Scientist: The target is a bacterial M23 family metallopeptidase: MIRICFSTKILRHILLLAMGLIFLNNKNIYTKTDESIIKVQEIDRMFEKNPKYIARGFNYPVGKPKGKYYYIAQKFGTINKNYGNLYHLGEDWNGIGGGNTDYGDTVYSIGRGLVVFADDCGKGWGNVIRIIHKIKKKSKYWYVESLYAHLKDIKVKKGEFVKRGEKIGTIGNANGLYYAHLHMEVRFKILMPLVGGYSKVLKGYLSPLKFINANRHTKWKKR

The starting nanobody, numbered sequentially along its chain: QVQLQESGGGLVQAGDSLRLSCAASGRTSRIGAMGWFRQAPGKEREFVAASAKKLYYADSVKGRFTISRNNAKNTVYLQMNSLKPEDTAVYYCVAVLGPNDDDDDDDINLSYWGQGTQVTVSS

In silico complex, binder last:
Amino acid sequence: MIRICFSTKILRHILLLAMGLIFLNNKNIYTKTDESIIKVQEIDRMFEKNPKYIARGFNYPVGKPKGKYYYIAQKFGTINKNYGNLYHLGEDWNGIGGGNTDYGDTVYSIGRGLVVFADDCGKGWGNVIRIIHKIKKKSKYWYVESLYAHLKDIKVKKGEFVKRGEKIGTIGNANGLYYAHLHMEVRFKILMPLVGGYSKVLKGYLSPLKFINANRHTKWKKR
Amino acid sequence: QVQLQESGGGLVQAGDSLRLSCAASGRTSRIGAMGWFRQAPGKEREFVAASAKKLYYADSVKGRFTISRNNAKNTVYLQMNSLKPEDTAVYYCVAVLGPNDDDDDDDINLSYWGQGTQVTVSS
Repeated sequence: MIRICFSTKILRHILLLAMGLIFLNNKNIYTKTDESIIKVQEIDRMFEKNPKYIARGFNYPVGKPKGKYYYIAQKFGTINKNYGNLYHLGEDWNGIGGGNTDYGDTVYSIGRGLVVFADDCGKGWGNVIRIIHKIKKKSKYWYVESLYAHLKDIKVKKGEFVKRGEKIGTIGNANGLYYAHLHMEVRFKILMPLVGGYSKVLKGYLSPLKFINANRHTKWKKR
Repeated sequence: QVQLQESGGGLVQAGDSLRLSCAASGRTSRIGAMGWFRQAPGKEREFVAASAKKLYYADSVKGRFTISRNNAKNTVYLQMNSLKPEDTAVYYCVAVLGPNDDDDDDDINLSYWGQGTQVTVSS
């Protein structure tokens, strides 16, 4: 539960001391072998019982939710020279007024999906929502995950299904650590741990804006 | 598509003034706000000022910079007074979509950015 919120560095220190169980040693062999499979099977069953929540197109997470009066302040894949030349794993959505002017603005689910996490992750992260989206393309199903961080309020609970454009939370500032903005990630490898929003490796992540634009609900309607 | 063209940058001395202009062309009816950002070498792009429902200013420029907008010409201006060496940056014009919420619009961009104009303030 809470361990998903910690950085991988902190988790490693804790797990090295807990040698009898999964259970990192100084390599990934400490990881619970079947934890993702068990979670994925539960997600599979929940969508099987609720097929109306298979996603059919996406929209933006802010701006009613059409992106109105918002811009991307820090783009996906941008190298941050001040923090070890790591890649930004998501996108920072900001209102055009700057500063904290978007504090408390509504955050929307980008699509139909299942809330798999909704809690405070502390330092740097603040309140976080994670939603799994099931997509059908040509008889094949795919999962993608959207992550919404630095939230002021959370309006949904783990285990809930949401619709595209459903209000799920509000923009915050991670208890004053940042000016207000939405940090958003899209992950094609679902249920990956939190790694601080920056990494040397972009594997498993997508540009949120490019993903949304390629999968706009209006484009799905035209097809 | 919206195109933005900045002008008015240059080299000045501390204490001088400059006025930047940014004209928008193309499909300008969807523009809801226009504004200015700047980026100094080695730093992240930062907000300067915006003309939207209200006027917005970064704390670092309040009282020195004034944003104004001519909606008939789709042009935004930045009057920069009492310039300091720390104001040295490339200044980018931005336009963001506004109140026309037509979902059938083919425009997939959230914002449009100019190529930037250099402002250099010598000490």

Colleague: Every structure and binding effect here is a model prediction, not an experimental finding.

Scientist: What's the verdict on L97V, in CDR3?

Colleague: Predicted to be detrimental, so the starting design remains our template. Leu97 only grazes the target's Lys68 and Tyr69, yet with valine the binder has no reliable placement. Branching next to the backbone may disturb the loop.

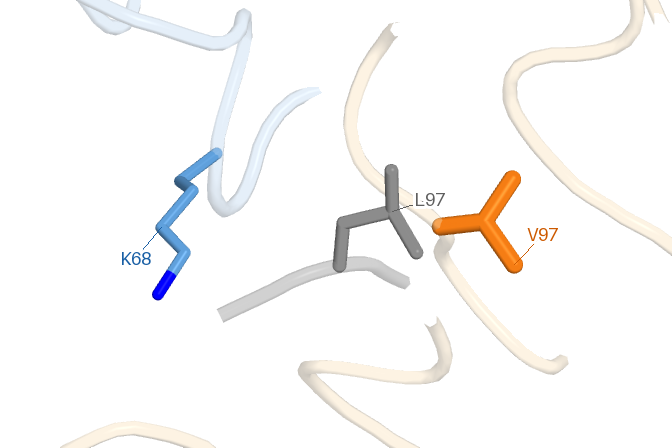
L97V beside the target's Lys68, with the old side chain gray, the new one orange and target residues blue. Each close-up shows one of several predicted models, with close polar atoms joined by dashes; the text follows the consensus of the predictions, so the two can differ.

Scientist: Would Y56L+L110Y make a stronger or weaker binder?

Colleague: Weaker, by prediction. In the template, CDR2's Tyr56 lies against the target's Gly97 and Thr101, while CDR3's Leu110 nestles among its Tyr60, Gly67, Ile72, Trp93 and Leu209. The mutant's pose is uncertain, and either swap could be responsible.

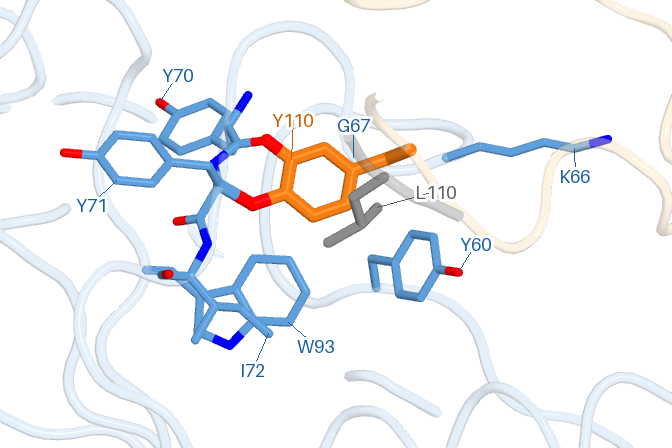
L110Y with target residues including Tyr60, Ile72 and Trp93.

Scientist: Will the target be bound less tightly after D106P, in CDR3?

Colleague: No, more tightly, the model suggests, and this becomes the template. Asp106 brushes the target's Lys222 and proline has no lasting contact, so contacts don't explain the gain. Proline may stiffen this aspartate-rich loop or ease its charge repulsion.

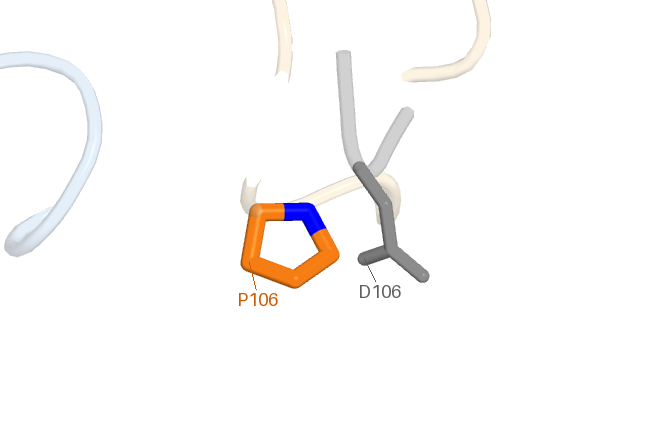
D106P, with the old binder overlaid on the new pose and no target residue close enough to draw.

Scientist: Your verdict on G98L+L110Y, both in CDR3?

Colleague: Strongly detrimental in the prediction, with no dependable pose. The binder's Gly98 skims the target's Lys68, and leucine would restrict the backbone there. Tyrosine may be too bulky for Leu110's hydrophobic site, but neither swap is isolated.

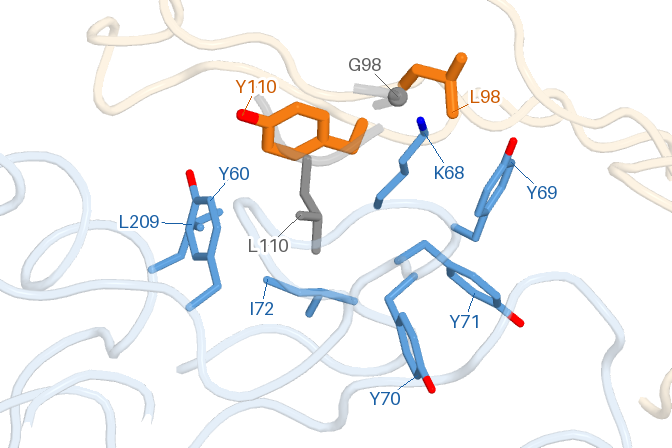
G98L+L110Y with target residues including Tyr60, Lys68, Ile72 and Leu209.

Scientist: Stronger or weaker with V96F, in CDR3?

Colleague: Much weaker, as modelled. The binder's Val96 sits against the target's Tyr69 and Ile96, and with phenylalanine no clear binding mode emerges. The ring probably overfills that space.

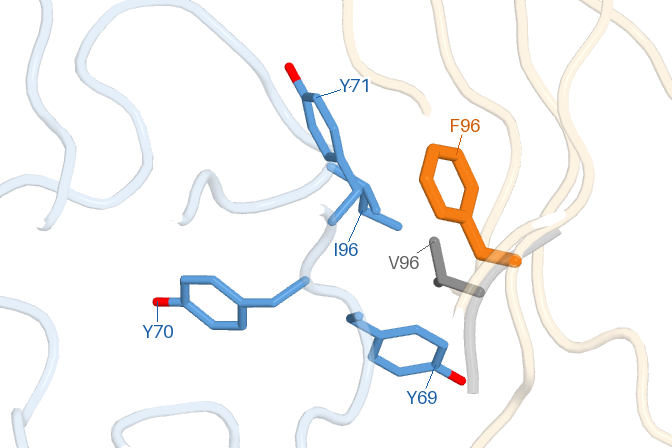
V96F with the target's Tyr69, Tyr70, Tyr71 and Ile96.

Scientist: Does G32R, in CDR1, loosen binding?

Colleague: Yes, the predicted loss is large. Gly32 just reaches the target's Tyr69, and the arginine mutant can't be placed with confidence. A long, charged side chain may not fit there, or the loop may need glycine's flexibility.

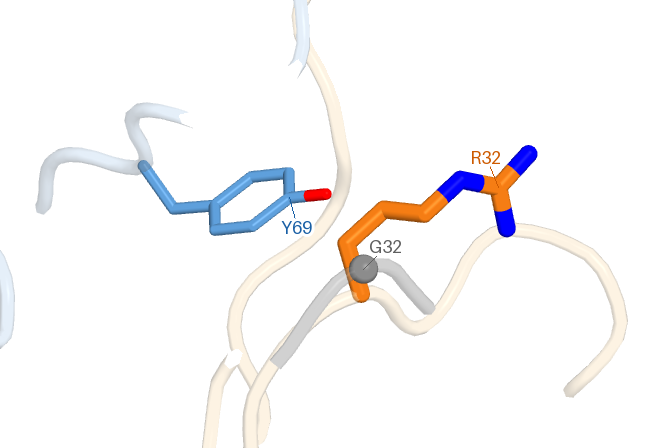
G32R beside the target's Tyr69.

Scientist: What's the call on L97E+L110V?

Colleague: Predicted to be very detrimental, leaving the pose unresolved. In this template, Leu97 forms a backbone-to-backbone hydrogen bond with the target's Tyr69. Glutamate adds charge beside that bond, while valine may underfill Leu110's site by the target's Ile72 and Trp93. Either could hurt.

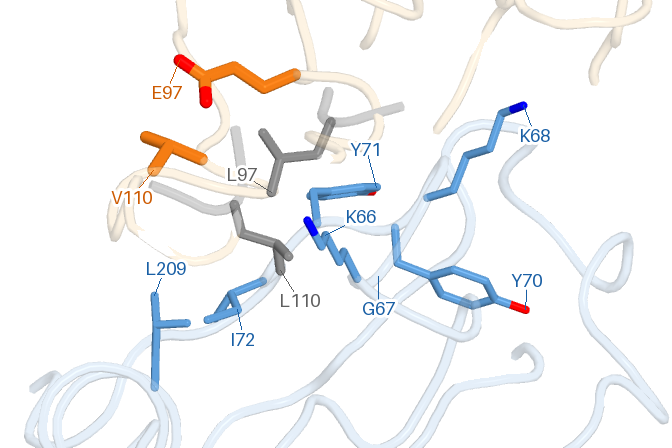
L97E+L110V with target residues including Lys68, Ile72 and Leu209.

Scientist: Would you call K53D+D104Y, in CDR2 and CDR3, stronger or weaker?

Colleague: Stronger, according to the model, so both swaps carry forward. Like the lysine, Asp53 lightly touches the target's Tyr69, and it adds Gly67. Tyr104 grazes the target's Arg216, where aspartate had no stable partner.

The pose shifts: the binder's Ala33 meets the target's Ile96, and framework Glu44 hydrogen-bonds to the target's Asn82, while Leu97 loses its backbone bond. Aspartate may suit this lysine-rich target loop, but the credit can't be divided.

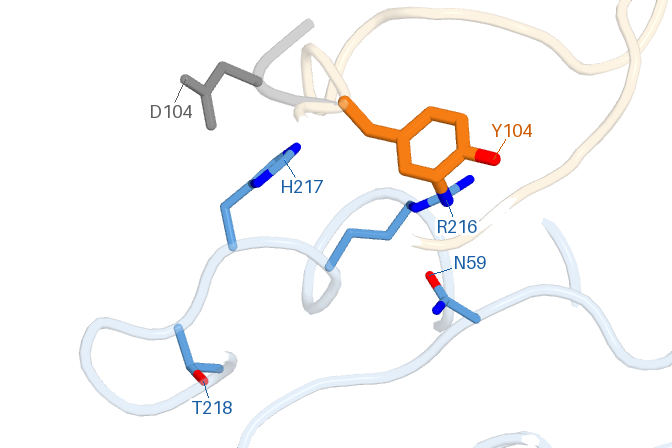
D104Y with the target's Asn59, Arg216, His217 and Thr218.

Scientist: Is binding less tight after A52V, in CDR2?

Colleague: Yes, by prediction. Valine keeps alanine's contact with the target's Tyr69 and adds Ile96, and the binder's Val94 reaches that isoleucine too. But the pose moves, costing Ala33 its Ile96 contact, Glu44 its hydrogen bond, and the binder's Ile108 its backbone bond to the target's Asn213. The extra bulk seems to displace the binder.

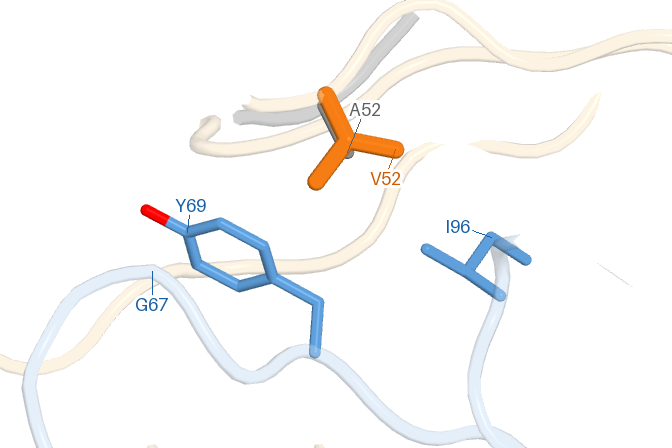
A52V with the target's Gly67, Tyr69 and Ile96.

Scientist: And the verdict on V96D+I108M, both in CDR3?

Colleague: Severely detrimental, as computed, with no trustworthy pose. The binder's Val96 rests on the target's Tyr69, Tyr70 and Ile96, where burying a charge is probably costly. Ile108 bonds to the target's Asn213 through its backbone, which methionine could also do. I suspect the aspartate, though it isn't isolated.

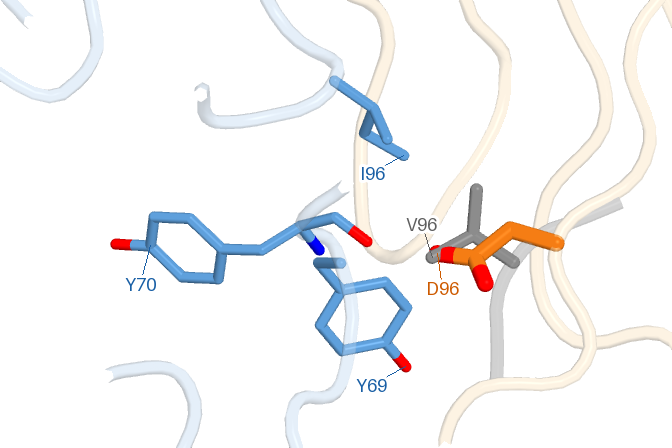
V96D with the target's Tyr69, Tyr70 and Ile96.

Scientist: Stronger or weaker with Y104D+P106D, restoring two CDR3 aspartates?

Colleague: Predicted weaker. Position 104 trades a light touch on the target's Arg216 for one on Thr218, and position 106 moves from the target's Asn213 to Arg216 and Thr218. The pose shifts and Glu44's hydrogen bond disappears. That fits the earlier gain from Pro106 without establishing Tyr104's share.

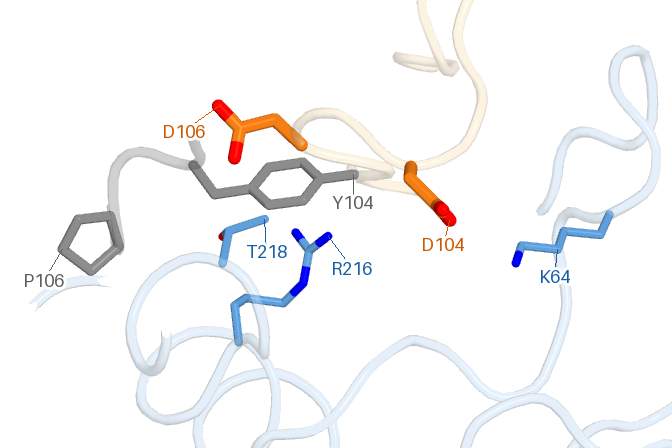
Y104D+P106D with the target's Lys64, Arg216 and Thr218, the old binder overlaid on the new pose.

Scientist: Will Y56L alone weaken binding?

Colleague: Yes, sharply, in the prediction, and the binder's position becomes uncertain. Tyr56's flat ring covers the target's Gly97 and Thr101. Glycine leaves the backbone exposed, and branched leucine probably lies against it less well.

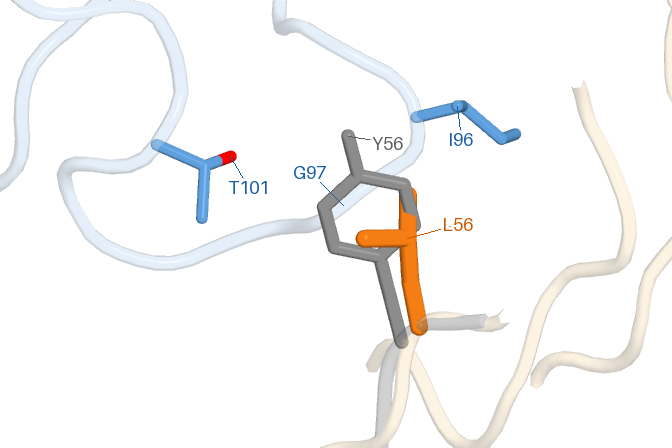
Y56L with the target's Ile96, Gly97 and Thr101.

Scientist: Your verdict on D103E, in CDR3?

Colleague: Predicted to be beneficial, making it the new template. Aspartate brushes the target's His217, whereas glutamate brushes Arg216. The binder's Asp53 settles against the target's Gly67, although Glu44 loses its bond to Asn82. Longer reach toward arginine may help, but no salt bridge is evident.

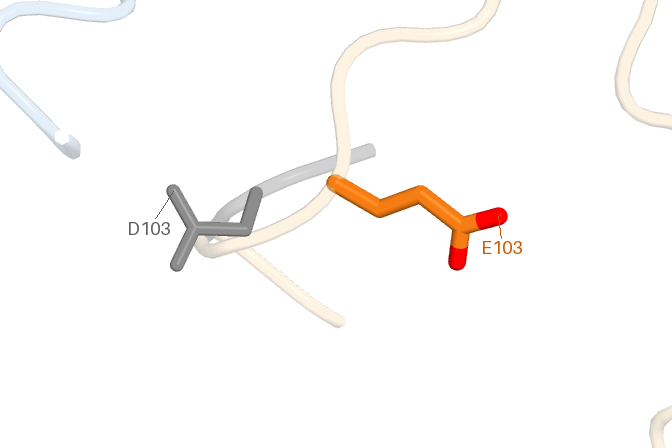
D103E, with the old binder overlaid on the new pose and no target residue near enough to show.

Scientist: Does Y56F+N109R, in CDR2 and CDR3, come out stronger or weaker?

Colleague: Weaker, the model says. Phe56 preserves the packing on the target's Gly97 and Thr101, and neither asparagine nor arginine at 109 makes a persistent contact. The contacts leave this unexplained, though the missing hydroxyl or added positive charge could matter.

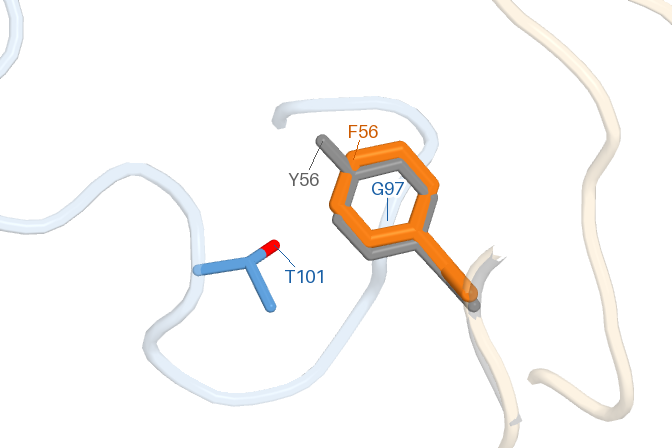
Y56F with the target's Gly97 and Thr101.

Scientist: Is the target held less tightly after I108L+N109E, in CDR3?

Colleague: No, more tightly, by prediction, and both swaps join the template. Leu108 keeps the backbone bond to the target's Asn213. Glu109 lightly touches the target's Lys75 and Leu209, where asparagine had no steady partner. Attraction to lysine is plausible, but leucine may contribute too.

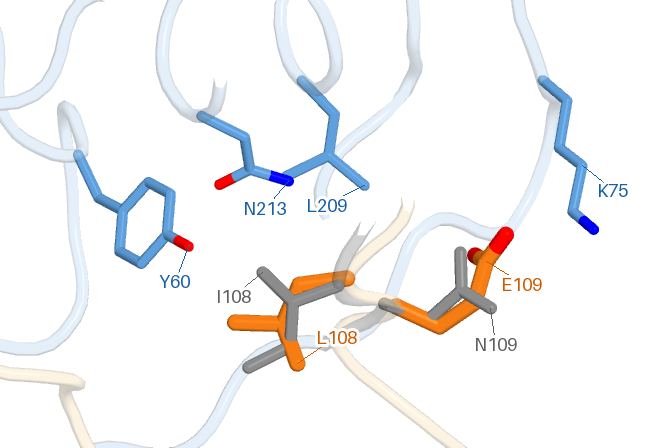
I108L+N109E with the target's Tyr60, Lys75, Leu209 and Asn213.

Scientist: What's the verdict on L97P+D102T, also in CDR3?

Colleague: Heavily detrimental, as modelled. Pro97 grazes the target's Lys68 and Tyr70 besides leucine's Tyr69. Thr102 gives up aspartate's packing on the target's Thr218 and merely skims Lys66.

The binder's Asp53 and Pro99 gain contacts with the target's Tyr69 and Lys68, respectively. However, framework Phe37 leaves the target's Ile96, and CDR3's Asn100 loses its backbone bond to the target's Arg216. Either swap might reshape the loop.

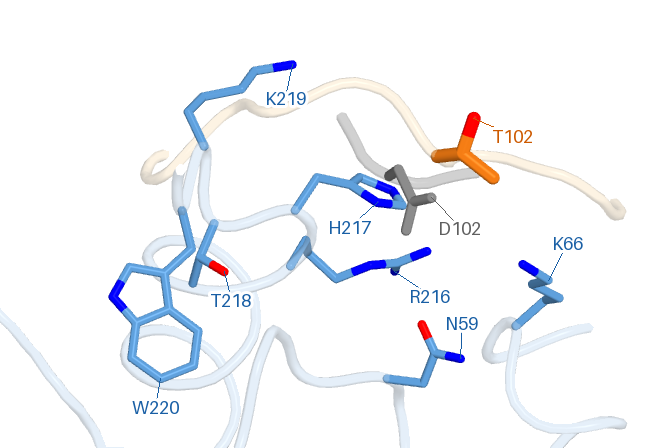
D102T with target residues including Lys66, Arg216 and Thr218.

Scientist: Which design is best overall?

Colleague: The one carrying K53D+D103E+D104Y+D106P+I108L+N109E, which has a confident pose and is predicted to bind far better than the start: QVQLQESGGGLVQAGDSLRLSCAASGRTSRIGAMGWFRQAPGKEREFVAASADKLYYADSVKGRFTISRNNAKNTVYLQMNSLKPEDTAVYYCVAVLGPNDDEYDPDLELSYWGQGTQVTVSS

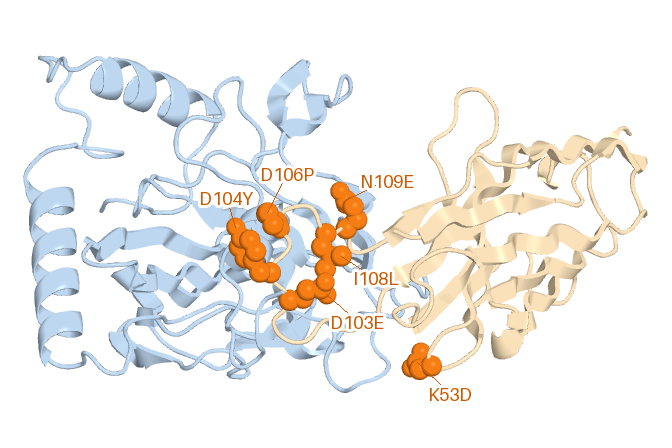
The final complex, with the target pale blue, the binder pale orange and side chains changed from the start as orange spheres.

Scientist: So what does this target want from a binder?

Colleague: The predictions favor compact side chains, the binder's Ala33, Ala50, Ala52 and Val96, around the target's Tyr69 and Ile96. They favor leucine at binder position 110, against the target's Tyr60, Ile72, Trp93 and Leu209, although its replacements appear only in paired swaps.

Aromatic rings cover the neighboring surface: the binder's Phe37 and Trp113 on the target's Tyr71, and its Phe47 and Tyr56 on the target's Gly97. In CDR3, Asn100 and Leu108 make backbone bonds to the target's Arg216 and Asn213, Asp102 meets its Thr218, and Tyr104 and Pro106 rest on its Ala214.

The predicted gains come from the rim, with proline at 106, glutamate at 103 and, as parts of pairs, Asp53 with Tyr104 and Leu108 with Glu109. The predictions argue against extra bulk at binder positions 32, 52 and 96, leucine at 56, replacing Leu97, and probably a buried charge at 96.